Student: The target is an MGMT family protein from Thermoprotei: MARRSIGAEAIEEAVYILLMLIPLGRVTTYSSLARTLGISPRTVGRILSRNRNIVVIPCHRVVMRDGRIGGYTPGGVGIKKRLLELEGVRFRGDRVDPGCVIDIAEMLGVGRRSRAPNI

The starting design is a 74-residue minibinder: SKELKEKLLDIIRKFSRRIVKRVEDPKQQERLKEVFDKMEEFIESPPSDDEAATAYEKHIFENLKKILEKYKNR

The two are predicted to dock like this:
Amino acid sequence: MARRSIGAEAIEEAVYILLMLIPLGRVTTYSSLARTLGISPRTVGRILSRNRNIVVIPCHRVVMRDGRIGGYTPGGVGIKKRLLELEGVRFRGDRVDPGCVIDIAEMLGVGRRSRAPNI
Amino acid sequence: SKELKEKLLDIIRKFSRRIVKRVEDPKQQERLKEVFDKMEEFIESPPSDDEAATAYEKHIFENLKKILEKYKNR
Repeated sequence: MARRSIGAEAIEEAVYILLMLIPLGRVTTYSSLARTLGISPRTVGRILSRNRNIVVIPCHRVVMRDGRIGGYTPGGVGIKKRLLELEGVRFRGDRVDPGCVIDIAEMLGVGRRSRAPNI
Repeated sequence: SKELKEKLLDIIRKFSRRIVKRVEDPKQQERLKEVFDKMEEFIESPPSDDEAATAYEKHIFENLKKILEKYKNR
């Protein structure tokens, strides 16, 4: 069983705290959390899969960049979709409505020296 | 409420100090400091008259309190 460094535990805490900013009825993405903290989306996914406090830390409010739900450890994609729907998140087919998606890096203005070229 | 925003800022500052000092990589430290500074700015924006905004702030505060309590002994 690999030990996590003190720094890795600190990054996990930062991810959890950022999730507190996502209100009911909204989601964010693995990629926006990763950009906010300067880590990889894979690392974000690993951190969220280890979350043992699902009552307080809303890891179900993190979806893929294209709006697909992705995995959810406590019961899979079906439960995650139902939780999001109960919270008021809208779907277009199997994808979250883009109007419900918050890009945390953009919301906070972290790393604002680079512009997104997608217009 | 103004009082709730002050409580939120206080708890965010506690998390900032706890987290930043435990990361050794200087570039990662600077990013985390930037992130927490931006979170403080986000919380400090002018109050909304919206009941939903007040409920949102209360929800954040209660959840951050629970997380802080969980990590208090670390």

Where do they meet?

Tutor: Three binder helices cover a mostly helical, nonpolar patch including target Ile17, Met20, Leu21 and Leu108. Binder Arg18 forms a salt bridge with target Glu13, and binder Arg22 with target Glu9 and Glu13. All structures and binding changes here are computed rather than measured.

Student: What happens when the binder carries phenylalanine 15 to tryptophan, arginine 22 to isoleucine and tyrosine 56 to methionine?

Tutor: Binding probably deteriorates sharply. No reliable complex emerges, so explanations are inferences: isoleucine cannot form arginine's salt bridges, and methionine lacks tyrosine's hydroxyl for bonding to the backbone of target Leu21.

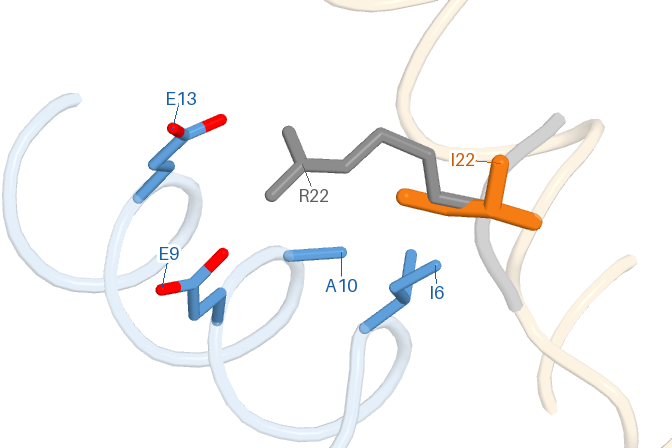
Binder arginine 22 (gray) to isoleucine (orange), with target Ile6, Glu9, Ala10 and Glu13 (blue). In every panel, a dashed line is a polar contact in that particular model; the text counts only contacts that most of the models share.

Student: How would arginine 22 to lysine with valine 23 to isoleucine affect complex formation?

Tutor: It is predicted to be strongly disfavoured, with the binder's placement uncertain. Lysine keeps the charge, but may not span both target glutamates as arginine's broad tip does.

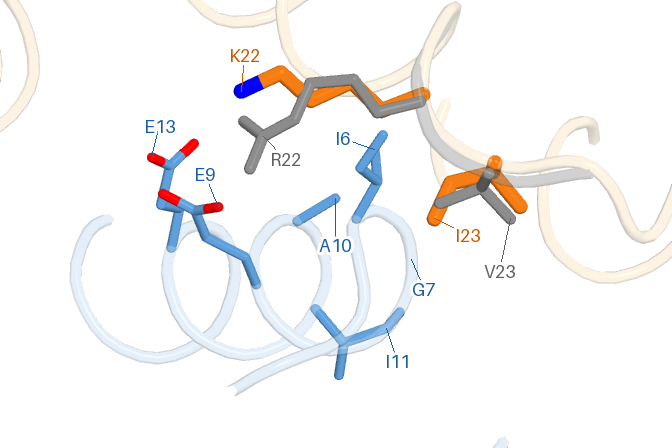
Arginine 22 to lysine and valine 23 to isoleucine, near target Glu9, Ala10 and Glu13.

Student: Would binding suffer with isoleucine 19 to leucine, tyrosine 56 to phenylalanine and isoleucine 67 to glutamate?

Tutor: Yes, predicted binding suffers greatly. Binder Leu19 loses target Ala14, and binder Phe56 still touches target Pro23 but forfeits the backbone hydrogen bond. Binder Glu67 sets a charge against nonpolar target Met20. Any of these could contribute.

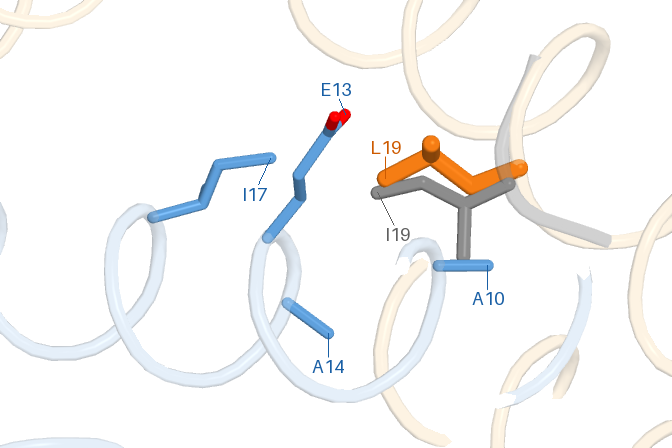
Isoleucine 19 to leucine, with target Ala10, Glu13, Ala14 and Ile17.

Student: How does arginine 18 to threonine with arginine 31 to lysine compare with the best design so far?

Tutor: It probably underperforms badly, and has no dependable pose. Threonine cannot keep the salt bridge to target Glu13, and lysine may not reproduce arginine's hydrogen bonds to the backbone of target Arg35 and Thr36.

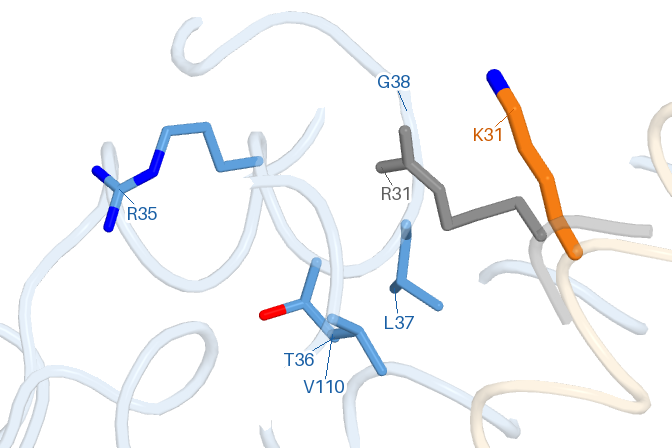
Arginine 31 to lysine, with target Arg35, Thr36, Leu37 and Val110.

Student: Do valine 23 to isoleucine, glutamate 34 to valine and leucine 64 to tryptophan make a better binder?

Tutor: No, it is predicted far worse, with unresolved contacts. Tryptophan might crowd target Met20, and valine's side chain cannot replace glutamate's hydrogen bond to target Gly111.

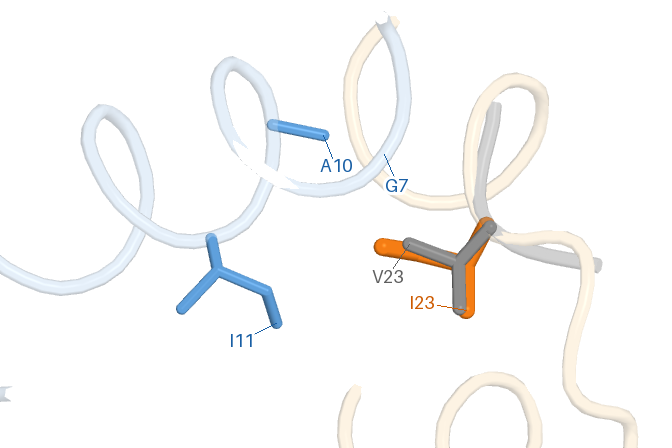
Valine 23 to isoleucine, with target Gly7, Ala10 and Ile11.

Student: Does phenylalanine 15 to glutamate with leucine 64 to isoleucine weaken or strengthen binding?

Tutor: It greatly weakens predicted binding. There is no trustworthy structure, but replacing the ring against target Ile17 with a charge is plausibly costly.

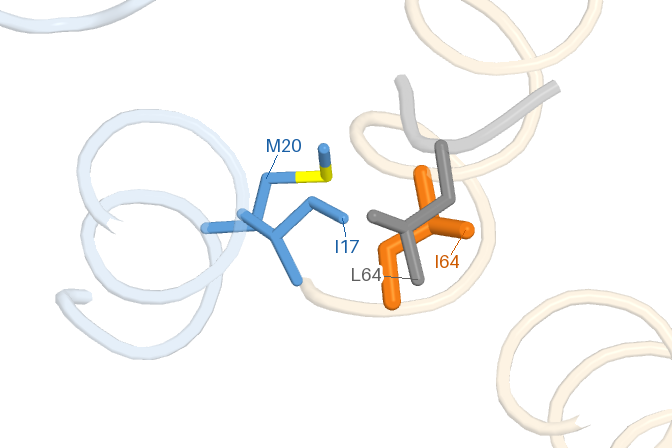
Leucine 64 to isoleucine, with target Ile17 and Met20.

Student: What happens with valine 23 to threonine and phenylalanine 36 to methionine?

Tutor: Binding probably falls steeply, and the mutant cannot be placed confidently. Flexible methionine may cover target Ile17 less well than the ring, while threonine brings polarity near target Ala10 and Ile11.

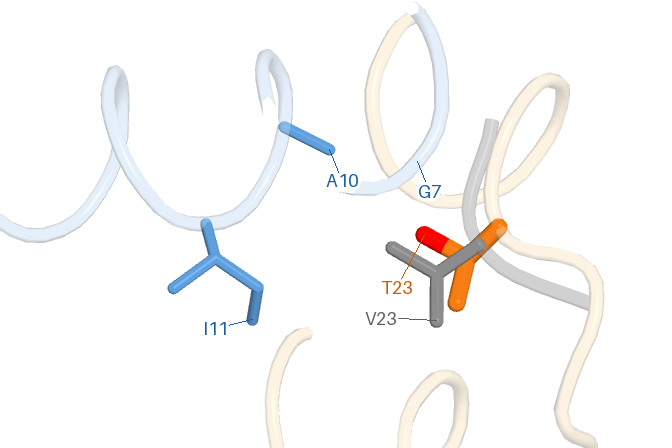
Valine 23 to threonine, with target Gly7, Ala10 and Ile11.

Student: What is the forecast for arginine 31 to phenylalanine, glutamate 34 to serine and leucine 64 to methionine?

Tutor: Complex formation is predicted to be heavily disfavoured. The original arginine and glutamate bond to the target's backbone, and the leucine rests on target Met20. Without a credible new pose, the cause stays open.

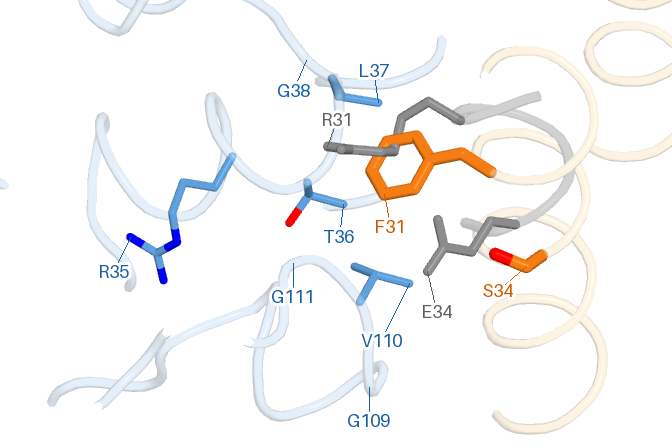
Arginine 31 to phenylalanine and glutamate 34 to serine, near target Thr36, Leu37 and Val110.

Student: Would valine 20 to leucine with isoleucine 67 to leucine hurt binding?

Tutor: No, binding is expected to improve. Binder Leu67 keeps target Met20 and also reaches target Ile57, perhaps because leucine branches farther from the backbone. Binder position 20 has no consistent target contact before or after, though it could help indirectly. Both mutations carry forward.

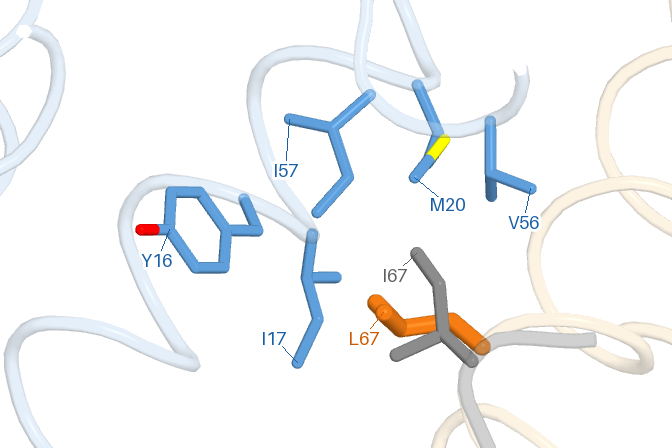
Isoleucine 67 to leucine, with target Met20, Val56 and Ile57.

Student: Against that design, how do arginine 31 to isoleucine, methionine 39 to isoleucine and lysine 70 to methionine fare?

Tutor: This mutant probably outperforms it. Binder Ile31 gives up the backbone hydrogen bonds but stays against target Leu37. Binder Ile39 keeps target Leu21 and Leu108 while losing Ile17. Binder Met70 settles against target Asn53, which lysine only grazes. Nonpolar packing may outweigh the lost bonds, though no mutation is isolated. All three carry forward.

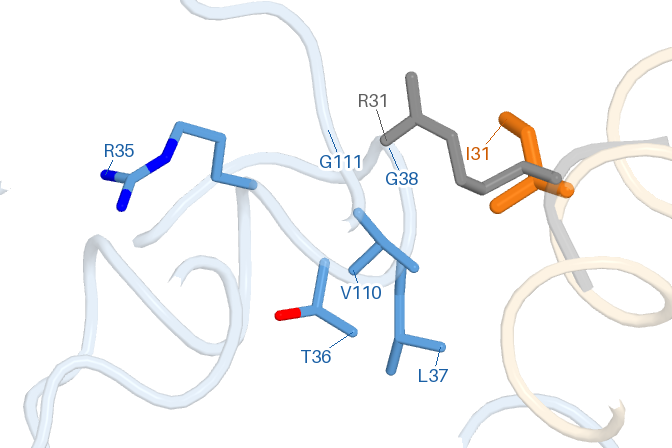
Arginine 31 to isoleucine, with target Arg35, Thr36 and Leu37.

Student: Is isoleucine 12 to leucine with arginine 22 to lysine an improvement?

Tutor: No, it is predicted worse. Binder Lys22 keeps the salt bridge to target Glu13, but loses the one to Glu9 and a backbone hydrogen bond with target Gly7. That seems the likelier cause, since binder position 12 only brushes target Ile17 either way.

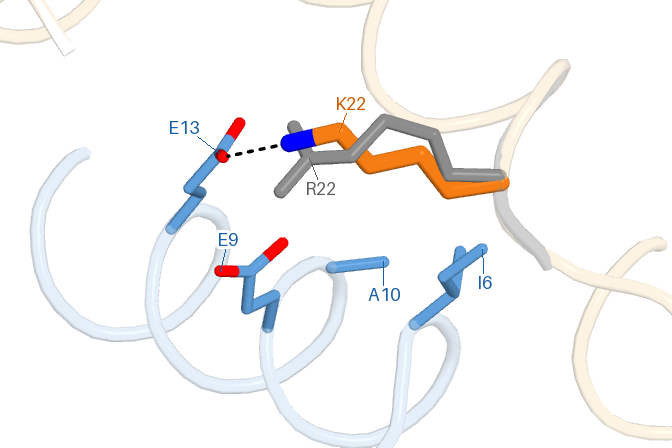
Arginine 22 to lysine, with target Ile6, Glu9, Ala10 and Glu13.

Student: Do arginine 22 to lysine, phenylalanine 42 to tyrosine and glutamate 57 to methionine strengthen or weaken binding?

Tutor: They severely weaken modelled binding, leaving no convincing pose. Lysine may again pair less well with the target glutamates, but the contacts don't explain the size of the drop.

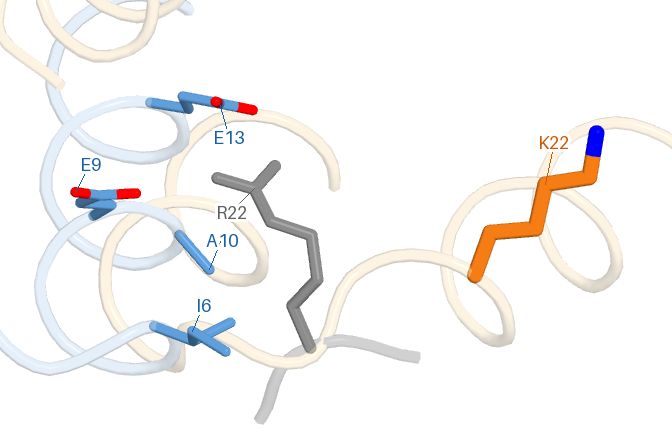
Arginine 22 to lysine, overlaid on the earlier design's pose beside target Glu9 and Glu13.

Student: What happens with valine 23 to isoleucine, aspartate 25 to serine and glutamine 29 to arginine?

Tutor: Binding probably stays level. Binder Ile23 fits more closely against target Gly7, Ala10 and Ile11, but binder Arg22 loses its backbone bond to that glycine, possibly cancelling the gain. The other two positions make no lasting target contact. None is kept.

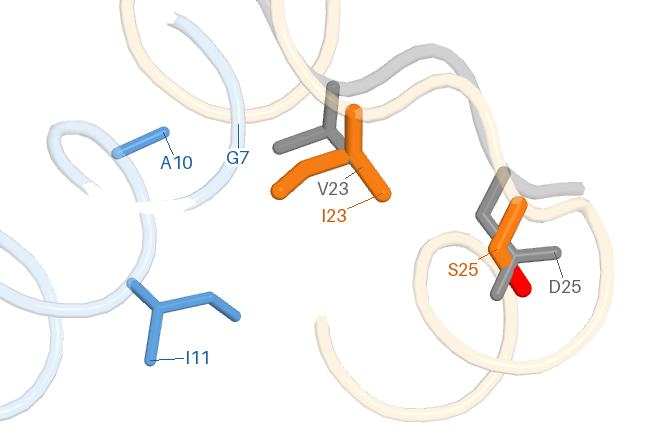
Valine 23 to isoleucine and aspartate 25 to serine, with target Gly7, Ala10 and Ile11.

Student: How would aspartate 10 to asparagine with phenylalanine 42 to tyrosine affect complex formation?

Tutor: It is predicted to be essentially unaffected. Either ring lies against target Met107 and Leu108, and binder position 10 stays off the interface. Binder Arg22 again loses its backbone bond, so that bond may matter little. Neither mutation is kept.

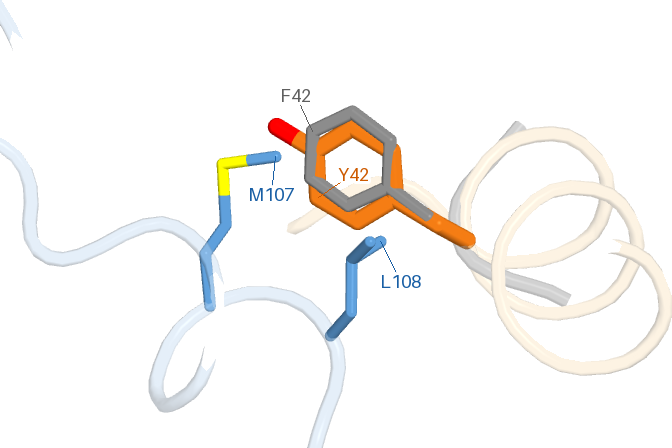
Phenylalanine 42 to tyrosine, with target Met107 and Leu108.

Student: Would binding suffer with isoleucine 12 to leucine, arginine 22 to lysine and glutamate 57 to methionine?

Tutor: Yes, predicted binding suffers greatly, and the pose becomes uncertain. The first two mutations together cost less, implicating the third in this combination. Binder Glu57 has no stable target contact, so its role may involve folding or overall charge.

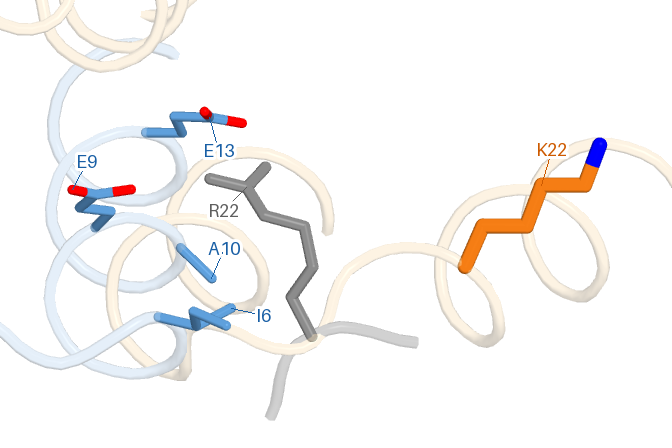
Arginine 22 to lysine, overlaid on the earlier design's pose near target Ile6, Glu9 and Glu13.

Student: How does isoleucine 39 to phenylalanine with leucine 67 to valine compare with the best design so far?

Tutor: It probably underperforms by a wide margin. Binder Phe39 trades target Leu108 for Leu18, the shorter binder Val67 misses target Ile57, and binder Phe36 loses target Ile17. New contacts elsewhere apparently don't compensate.

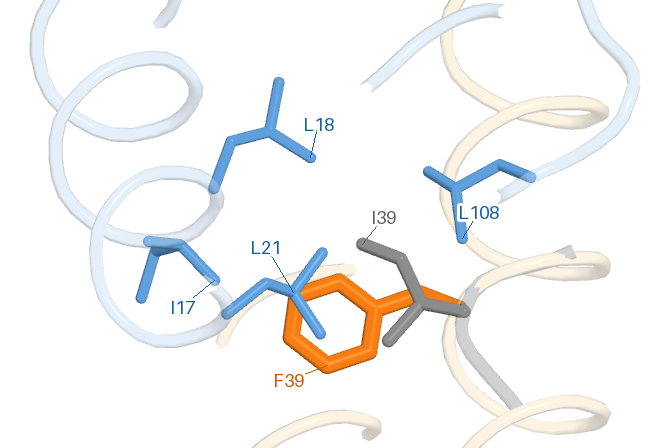
Isoleucine 39 to phenylalanine, with target Ile17, Leu18, Leu21 and Leu108.

Student: Is the mutant with isoleucine 12 to threonine, lysine 38 to methionine and tyrosine 56 to methionine better?

Tutor: No, it is predicted far worse, with no reliable placement. Losing tyrosine's hydrogen bond to target Leu21 may matter, as may replacing the lysine lying along target Leu108 and Val110.

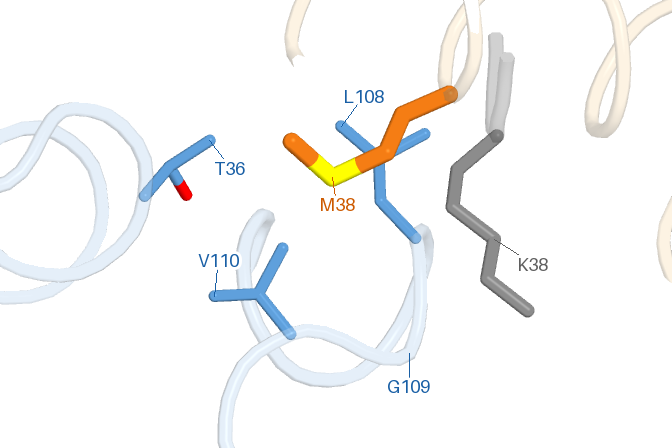
Lysine 38 to methionine, with target Thr36, Leu108 and Val110.

Student: Which design comes out best overall?

Tutor: The one carrying valine 20 to leucine, arginine 31 to isoleucine, methionine 39 to isoleucine, isoleucine 67 to leucine and lysine 70 to methionine. Its interface is confidently modelled, and its predicted binding is far better than the starting design's: SKELKEKLLDIIRKFSRRILKRVEDPKQQEILKEVFDKIEEFIESPPSDDEAATAYEKHIFENLKKLLEMYKNR

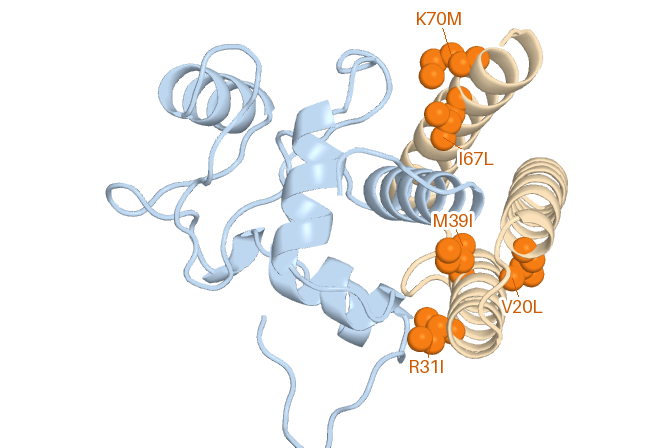
The final complex, with the target pale blue, the binder pale orange and the changed side chains as orange spheres.

Student: What does this target want from a binder?

Tutor: The predictions favour a nonpolar centre: binder Phe15 and Phe36 on target Ile17, binder Ile39 and Ile60 on target Leu21, binder Leu64 and Leu67 on target Met20, and an aromatic ring at binder position 42. At the edges, they favour binder Arg18 and Arg22 facing the target glutamates, binder Tyr56 bonding to the target's backbone, and nonpolar side chains at binder positions 31 and 70.

They disfavour mutants that replace binder Arg22, even with lysine, remove the hydroxyl at 56, put charge at 15 or 67, shorten 67, or add bulky rings at 39 or 64. Because the mutations come in groups, each single-position preference remains an inference.